# Side-chain replacements in a minibinder against a plasmid maintenance system killer protein

The target was the plasmid maintenance system killer protein from Bacilli.

Target sequence: MKLIYTNKTVKKQCTELRQAKKDFSDKIAVKLHQLINFLEAANSLASVTAFPKYHFHQLKGKRQGQFALDIDGRKSSYRLIVGFRDEDLEKVFPSPVEIEILKIEEVSNHYE

Starting binder sequence: QEEEDANVTEQVSDMDPETIRRYVRLYRRVLADPELQRHYTPQDLRRIRRYLRAYEEWLRRRAQ

This is the structural model for those sequences.
């Protein structure tokens, strides 16, 4: 997919392993970069929805309109927070094959 | 295999019912339409079949 990073902090964390190791643990940095590699290699959101390991799901409350992927499984609190273009939001579950652009917004250690 | 099957149960237990219903609708469409299946690898389709069973079972237990 085409990955768009919404700020410089998340871009460095997701594209420079050294930066991720600084900001997180070595384990989380490796897991984050494995997830980013998977997202780059995926042709569309279809592959993401077909791979339950990452638990792609919509967020609620203050993060309504955002989505999350697990970085190091369900028991870890680390999530990759992602979004979509406004025109793609209604297609996320009905037609994931049509979605080829993913906004990378935050690496969060906050579960909510 | 066995570890993944245990993970399936844990993974499903943390999702809300609406998200699970969205996956069930999607997976049923993919498995019913050979044209949609062309967009998935054989591994993806195996995961889809496995998780569809788990999601449908979870929904049955909640519906009572």
């Amino acid at each position: 997919m085409k990955l768009i990073y919404t700020n410089k902090t998340v871009k460095k964390q997701c594209t420079e392993l050294r930066q991720a190791k600084k900001d997180f643990s070595d384990k989380i940095a490796v897991k984050l970069h494995q997830l980013i590699n998977f997202l780059e290699a995926a042709n569309s959101l279809a592959s993401v929805t077909a791979f339950p390991k990452y638990h792609f799901h919509q967020l609620k409350g203050k993060r309504q309109g955002q989505f999350a992927l697990d970085i190091d499984g369900r028991k870890s609190s680390y999530r990759l927070i992602v979004g979509f273009r406004d025109e793609d939001l209604e297609k996320v579950f009905p037609s994931p094959v049509e979605i080829e652009i993913l906004k990378i917004e935050e690496v969060s250690n906050h579960y909510e | 295999q066995e570890e993944e099957d245990a993970n399936v149960t844990e993974q499903v237990s943390d999702m809300d019912p609406e998200t699970i219903r969205r996956y069930v609708r999607l997976y049923r469409r993919v498995l019913a339409d050979p044209e949609l299946q062309r967009h998935y690898t054989p591994q993806d389709l195996r995961r889809i079949r496995r998780y569809l069973r788990a999601y449908e079972e979870w929904l049955r237990r909640r519906a009572q």

All structures and binding outcomes described here were predicted by computation, and none was measured in an assay.

## Around the target's Thr49 and Pro52

The first trial made the replacement Y23Q. The binder's Tyr23 lay against the target's Thr49 and Phe93 and hydrogen-bonded to the backbone of its Phe56. The binder bearing Y23Q was predicted to underperform the starting sequence by a wide margin. No reliable bound arrangement emerged. Glutamine can form hydrogen bonds, but probably lacked the reach and broad surface of the aromatic ring.

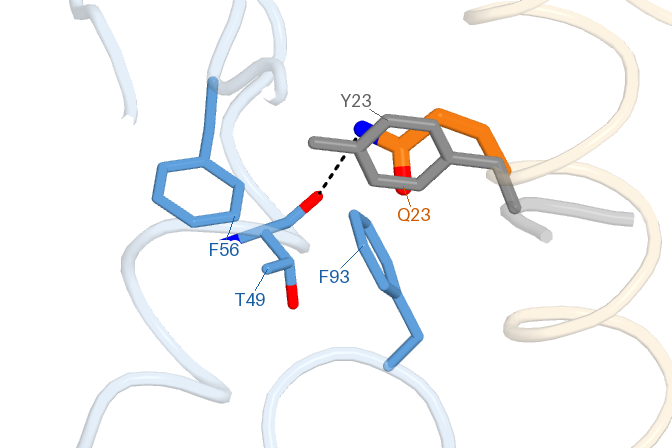
Y23Q beside the target's Thr49, Phe56 and Phe93, with the old side chain gray, the new one orange and target residues blue. Each close-up shows one of several predicted models, with close polar atoms joined by dashes; the discussion ignores those that don't recur across predictions.

Next came R47E, at a binder arginine that rested on the target's Phe51 and Pro52. Predicted affinity fell steeply relative to the parent sequence, meaning the best design so far. The complex could not be modelled with confidence, so the effects of reversing the charge and shortening the side chain could not be separated.

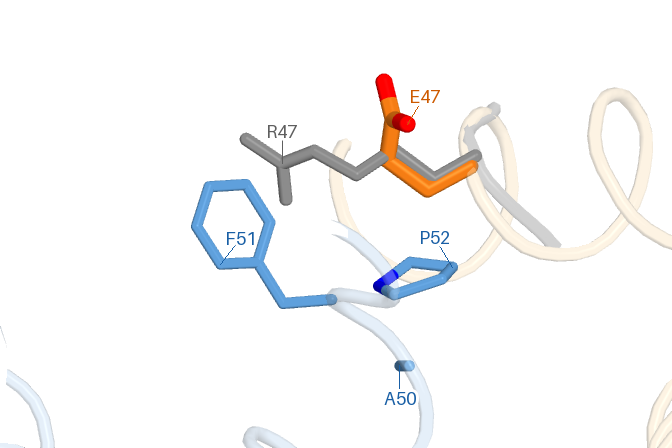
R47E near the target's Ala50, Phe51 and Pro52.

The third trial combined A6E, T19D and D44E. In the binder, Ala6 had no lasting contact, Thr19 grazed the target's His57, and Asp44 sat against the target's Ala50. Computed binding was probably indistinguishable from that of the parent sequence, which was retained. Positions 6 and 19 gained no contacts, while Glu44 kept the target's Ala50 and added packing and a hydrogen bond with its Ser47. A neutral total like this could conceal opposing effects.

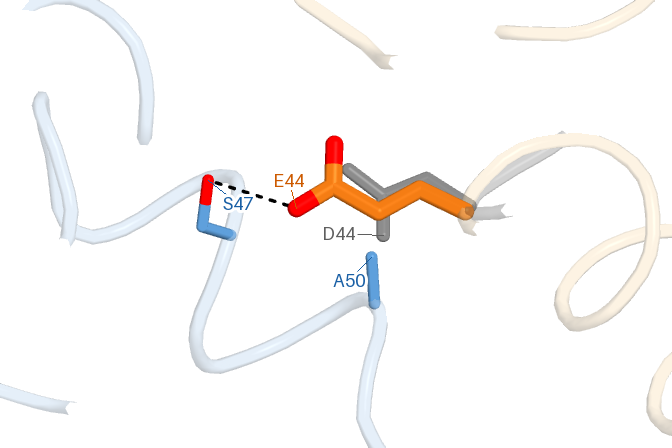
D44E with the target's Ser47 and Ala50.

Q11A, D14E and R22L followed together. The binder's Gln11 touched the target's His55, Asp14 brushed the target's Arg74, and Arg22 met the target's Phe93 while hydrogen-bonding to its Gln58. With these replacements, predicted binding appeared diminished. Glu14 formed a salt bridge with Arg74, but Ala11 hardly reached His55, and Leu22 kept only Phe93. The losses may have outweighed the new charge pair, though no single replacement could be blamed.

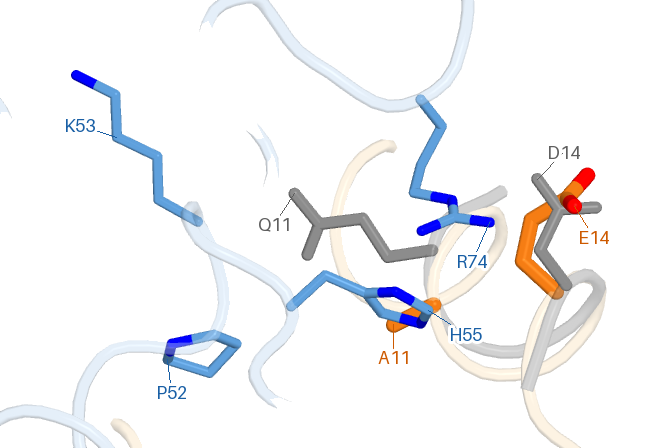
Q11A and D14E among the target's Pro52, Lys53, His55 and Arg74.

## The target's Ser47, Lys60 and their surroundings

The fifth trial tested D44E alone, lengthening the binder aspartate that lay on the target's Ala50. According to the prediction, it made the binder better at holding the target, and it entered the parent sequence. Glu44 again reached the target's Ser47, and the binder's Arg47 gained a hydrogen bond to the backbone of the target's Ala50. One extra methylene probably brought the carboxylate within range of the serine. In hindsight, A6E, T19D or both had apparently masked this benefit.

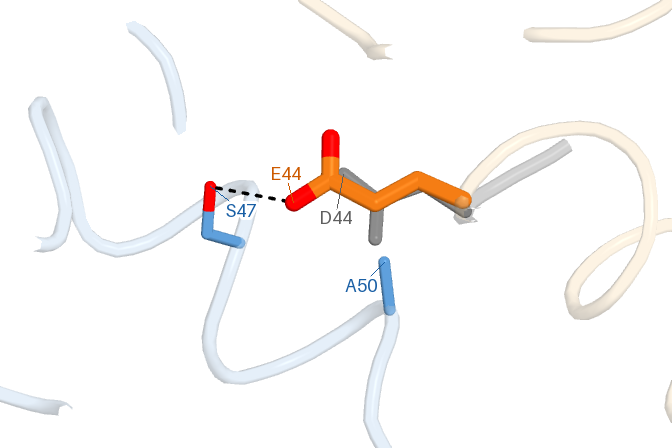
D44E beside the target's Ser47 and Ala50.

E44Y then put an aromatic ring in place of the glutamate contacting the target's Ser47 and Ala50. This binder was predicted to perform far below the parent sequence. Its placement on the target was uncertain, but tyrosine may have been too bulky for a site that suited a slim, flexible acid.

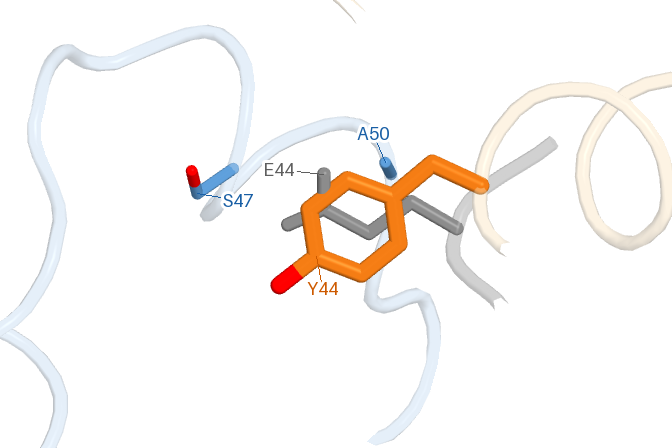
E44Y next to the target's Ser47 and Ala50.

D16V changed a binder loop residue that formed a salt bridge with the target's Lys60. With the parent sequence as reference, computed affinity decreased sharply. Val16 made no persistent contact. Losing the charge pair was a likely cause, although a branched side chain might also have strained the loop.

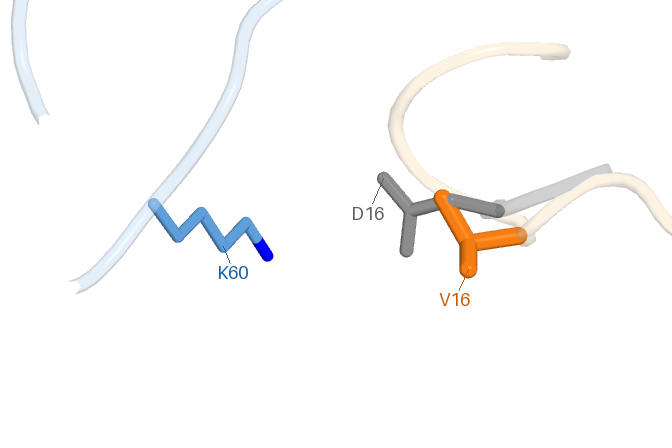
D16V and the target's Lys60.

The eighth trial joined E10K, E44Q and Y55I. The binder's Glu10 paired with the target's Lys75, Glu44 engaged the target's Ser47 and Ala50, and Tyr55 skimmed the target's Pro52. The prediction flagged this set as probably much looser than the parent sequence, and yielded no dependable complex. Lys10 may have repelled Lys75, and neutral Gln44 may have accepted a weaker hydrogen bond, but neither effect was isolated.

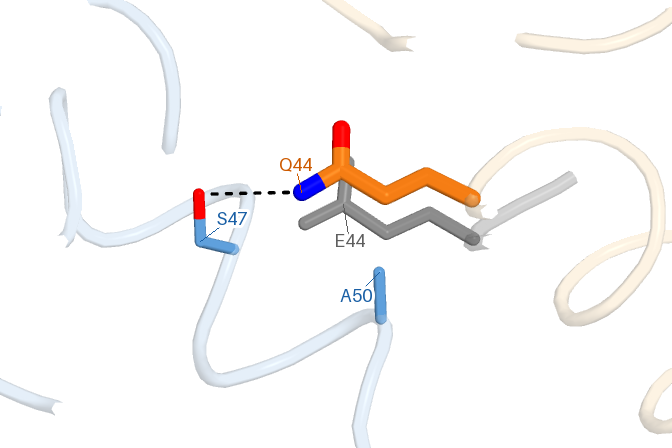
E44Q with the target's Ser47 and Ala50.

R47K kept the positive charge of the binder's Arg47, which lay on the target's Phe51 and Pro52 and bonded to its Ala50 backbone. In the presence of lysine, modelled binding appeared greatly diminished, and no trustworthy structure resulted. Charge alone was evidently insufficient. Arginine's flat guanidinium group may have offered a hydrogen-bonding geometry that lysine could not copy.

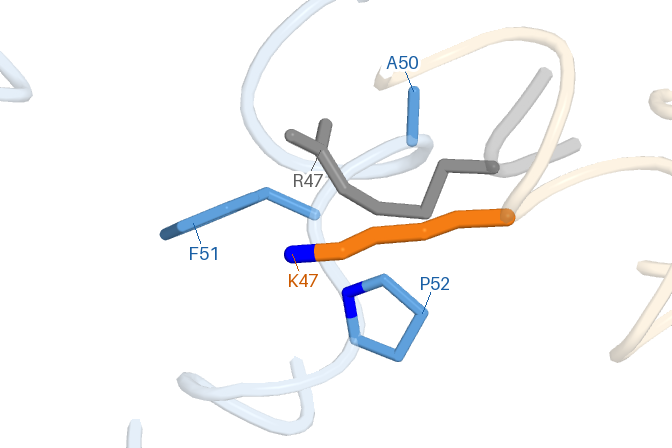
R47K beside the target's Ala50, Phe51 and Pro52.

## The second helix and the target's Phe93

T19M lengthened a binder residue that only just reached the target's Phe56 and His57. By the prediction, it left the binder no better or worse at holding the target, and it was not kept. Met19 settled against the target's His57 and Phe93. The added contact brought no evident gain, perhaps because ordering a flexible side chain carries its own cost.

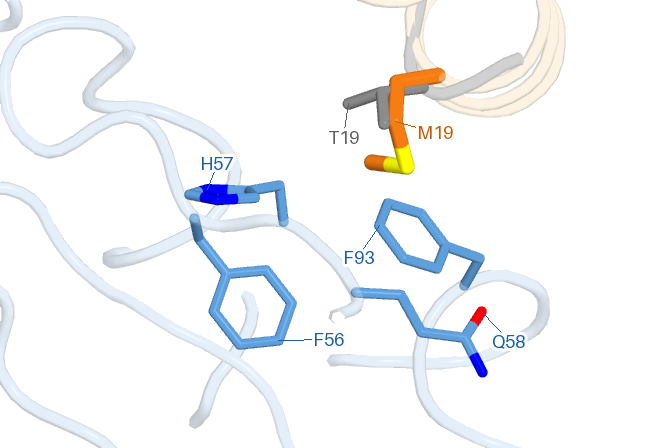
T19M among the target's Phe56, His57, Gln58 and Phe93.

L26V shortened the binder leucine that rested on the target's Thr49 and Pro96. The variant was predicted to fall far short of the parent sequence and could not be positioned reliably. Valine has less reach than leucine and is less favorable in helices, and either property could have disturbed this central contact.

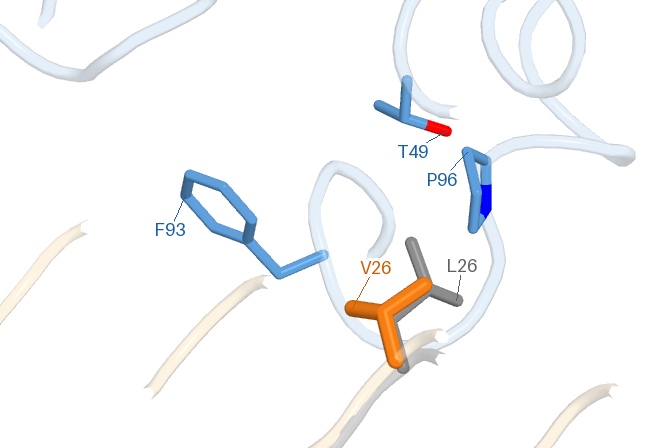
L26V near the target's Thr49, Phe93 and Pro96.

The twelfth trial brought D14N, T19D and R22W. The binder's Asp14 lightly touched the target's Arg74, Thr19 grazed the target's Phe56 and His57, and Arg22 engaged the target's Gln58 and Phe93. Predicted affinity increased over the parent sequence, and all three were carried forward.

Trp22 spread across the target's Thr49, Phe56 and Phe93, Asn14 lay against the target's Arg74 and Lys75, and Asp19 hydrogen-bonded to the target's His55. Other binder residues adjusted: Arg25 and Leu26 picked up Phe93, Tyr23 lost its packing with Thr49 and Phe93, Leu26 left the target's Pro96, and Gln11 bonded to the target's Pro52 backbone. The large indole plausibly covered the aromatic patch better than arginine or leucine had, but the credit belonged to the whole set.

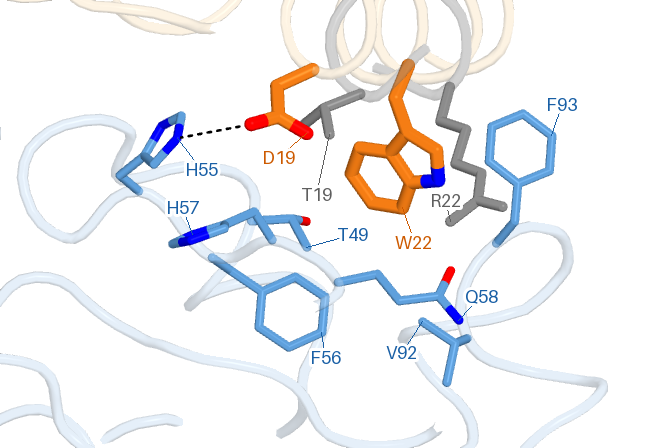
R22W and T19D with the target's Thr49, His55, Phe56, His57, Gln58, Val92 and Phe93.

## The target's Pro52 and the wider interface

E18Q, H39W and Y51I were tried together. The binder's Glu18 formed a salt bridge with the target's Lys60, while His39 and Tyr51 rested on the target's Val97 and Pro52, respectively. Computed binding was probably far looser than for the parent sequence. With no credible bound structure, the lost charge, the larger ring and the branched isoleucine all remained possible causes.

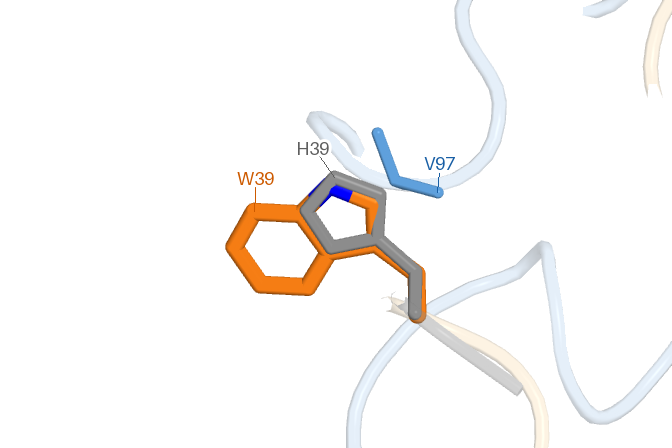
H39W beside the target's Val97.

Y51M changed only the binder tyrosine lying on the target's Pro52. Predicted binding appeared unaffected, and the parent sequence stayed as it was. Met51 still covered the proline, with some packing shifts elsewhere, which suggested that nonpolar contact here did not require a ring.

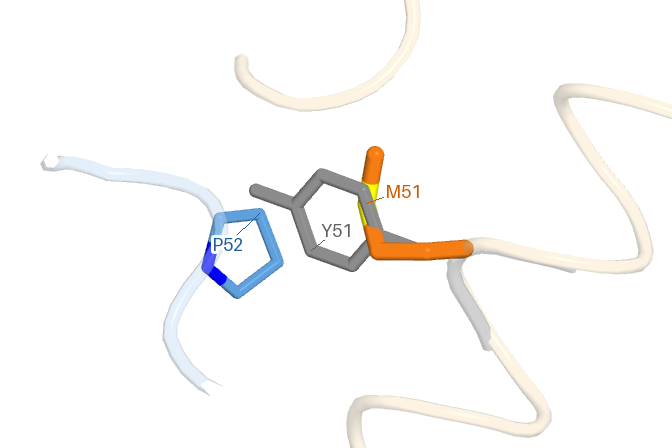
Y51M next to the target's Pro52.

Q11L replaced a binder glutamine that hydrogen-bonded to the target's His55 and Pro52 backbone and leaned on its Arg74. According to the prediction, the binder became better at holding the target, and Leu11 joined the parent sequence. Leucine gave up those hydrogen bonds and nestled against Pro52 and Arg74, while the binder's Tyr27 lost contact with that proline. Exposed hydrogen bonds compete with water, so burying nonpolar surface may have been worth more.

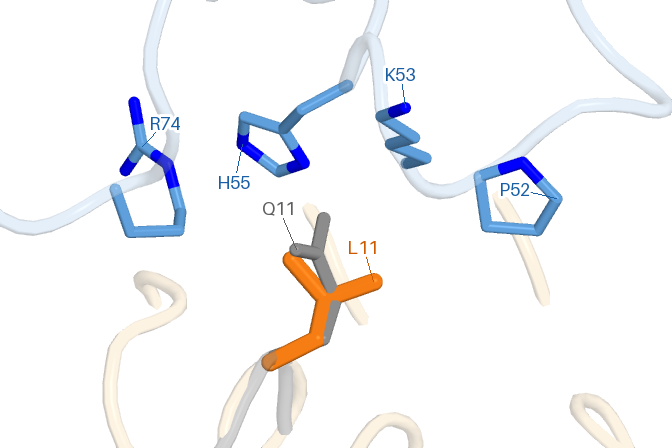
Q11L among the target's Pro52, Lys53, His55 and Arg74.

R47N revisited the binder arginine that bonded to the target's Ala50 backbone and covered its Phe51 and Pro52. This binder was predicted to perform like the parent sequence and was not adopted. Asn47 lost the packing but preserved the hydrogen bond, and the binder's Glu44 gained contact with Phe51. In this background, a well-placed hydrogen-bond donor seemed to matter more than length or positive charge.

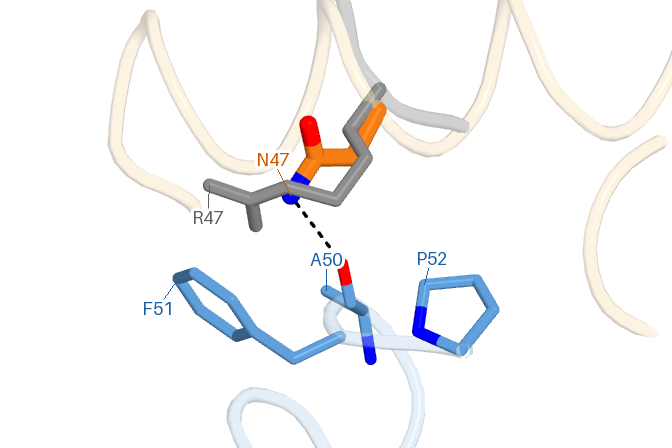
R47N with the target's Ala50, Phe51 and Pro52.

The next trial combined D16P, W22R and R25Q. The binder's Asp16 by now only brushed the target's Lys60, Trp22 spanned the target's Thr49, Phe56 and Phe93, and Arg25 also met Phe93. Predicted affinity decreased relative to the parent sequence. Pro16 made only glancing contacts, Arg22 kept Phe93 alone, and the binder's Gln25 and Leu26 no longer held that ring. Thinner coverage of the aromatic patch was a plausible cause, though proline might also have altered the loop.

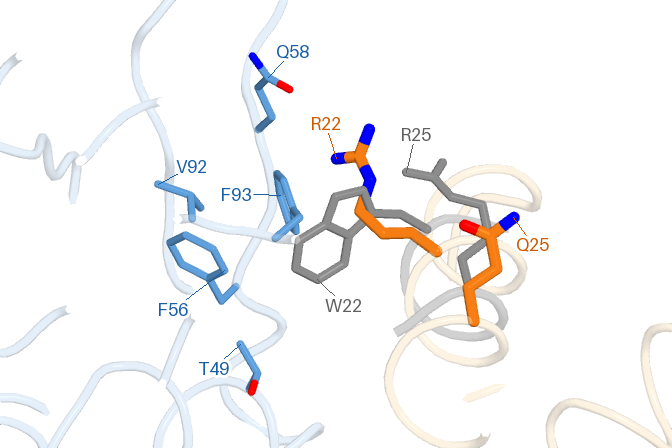
W22R and R25Q near the target's Thr49, Phe56, Gln58, Val92 and Phe93.

## The interface as a whole

The best design carried Q11L, D14N, T19D, R22W and D44E, and was predicted to bind far better than the starting sequence.

Final binder sequence: QEEEDANVTELVSNMDPEDIRWYVRLYRRVLADPELQRHYTPQELRRIRRYLRAYEEWLRRRAQ

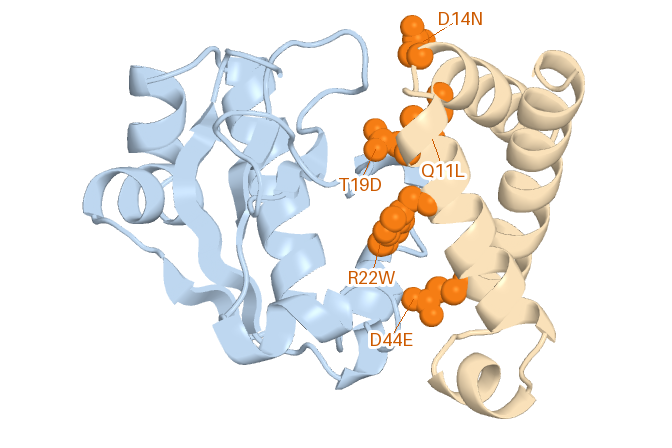
The final complex, with the target pale blue, the binder pale orange and side chains that differ from the start as orange spheres.

The predictions favored large aromatic and nonpolar side chains over the target's Thr49, Phe56 and Phe93, supplied by the binder's Tyr23, Leu26 and Trp22, although tryptophan was never tested alone. Hydrogen bonds from the binder's Tyr23, Tyr27 and Arg29 to the target backbone accompanied this packing. Against the target's Pro52, the predictions favored leucine at binder position 11 and accepted tyrosine or methionine at position 51.

Among polar contacts, they favored glutamate at binder position 44 to reach the target's Ser47, arginine or asparagine at position 47 to bond with the target's Ala50 backbone, and an acidic residue near the target's Lys60. They disfavored glutamine at binder position 23, valine at 16 or 26, tyrosine at 44, and glutamate or lysine at 47.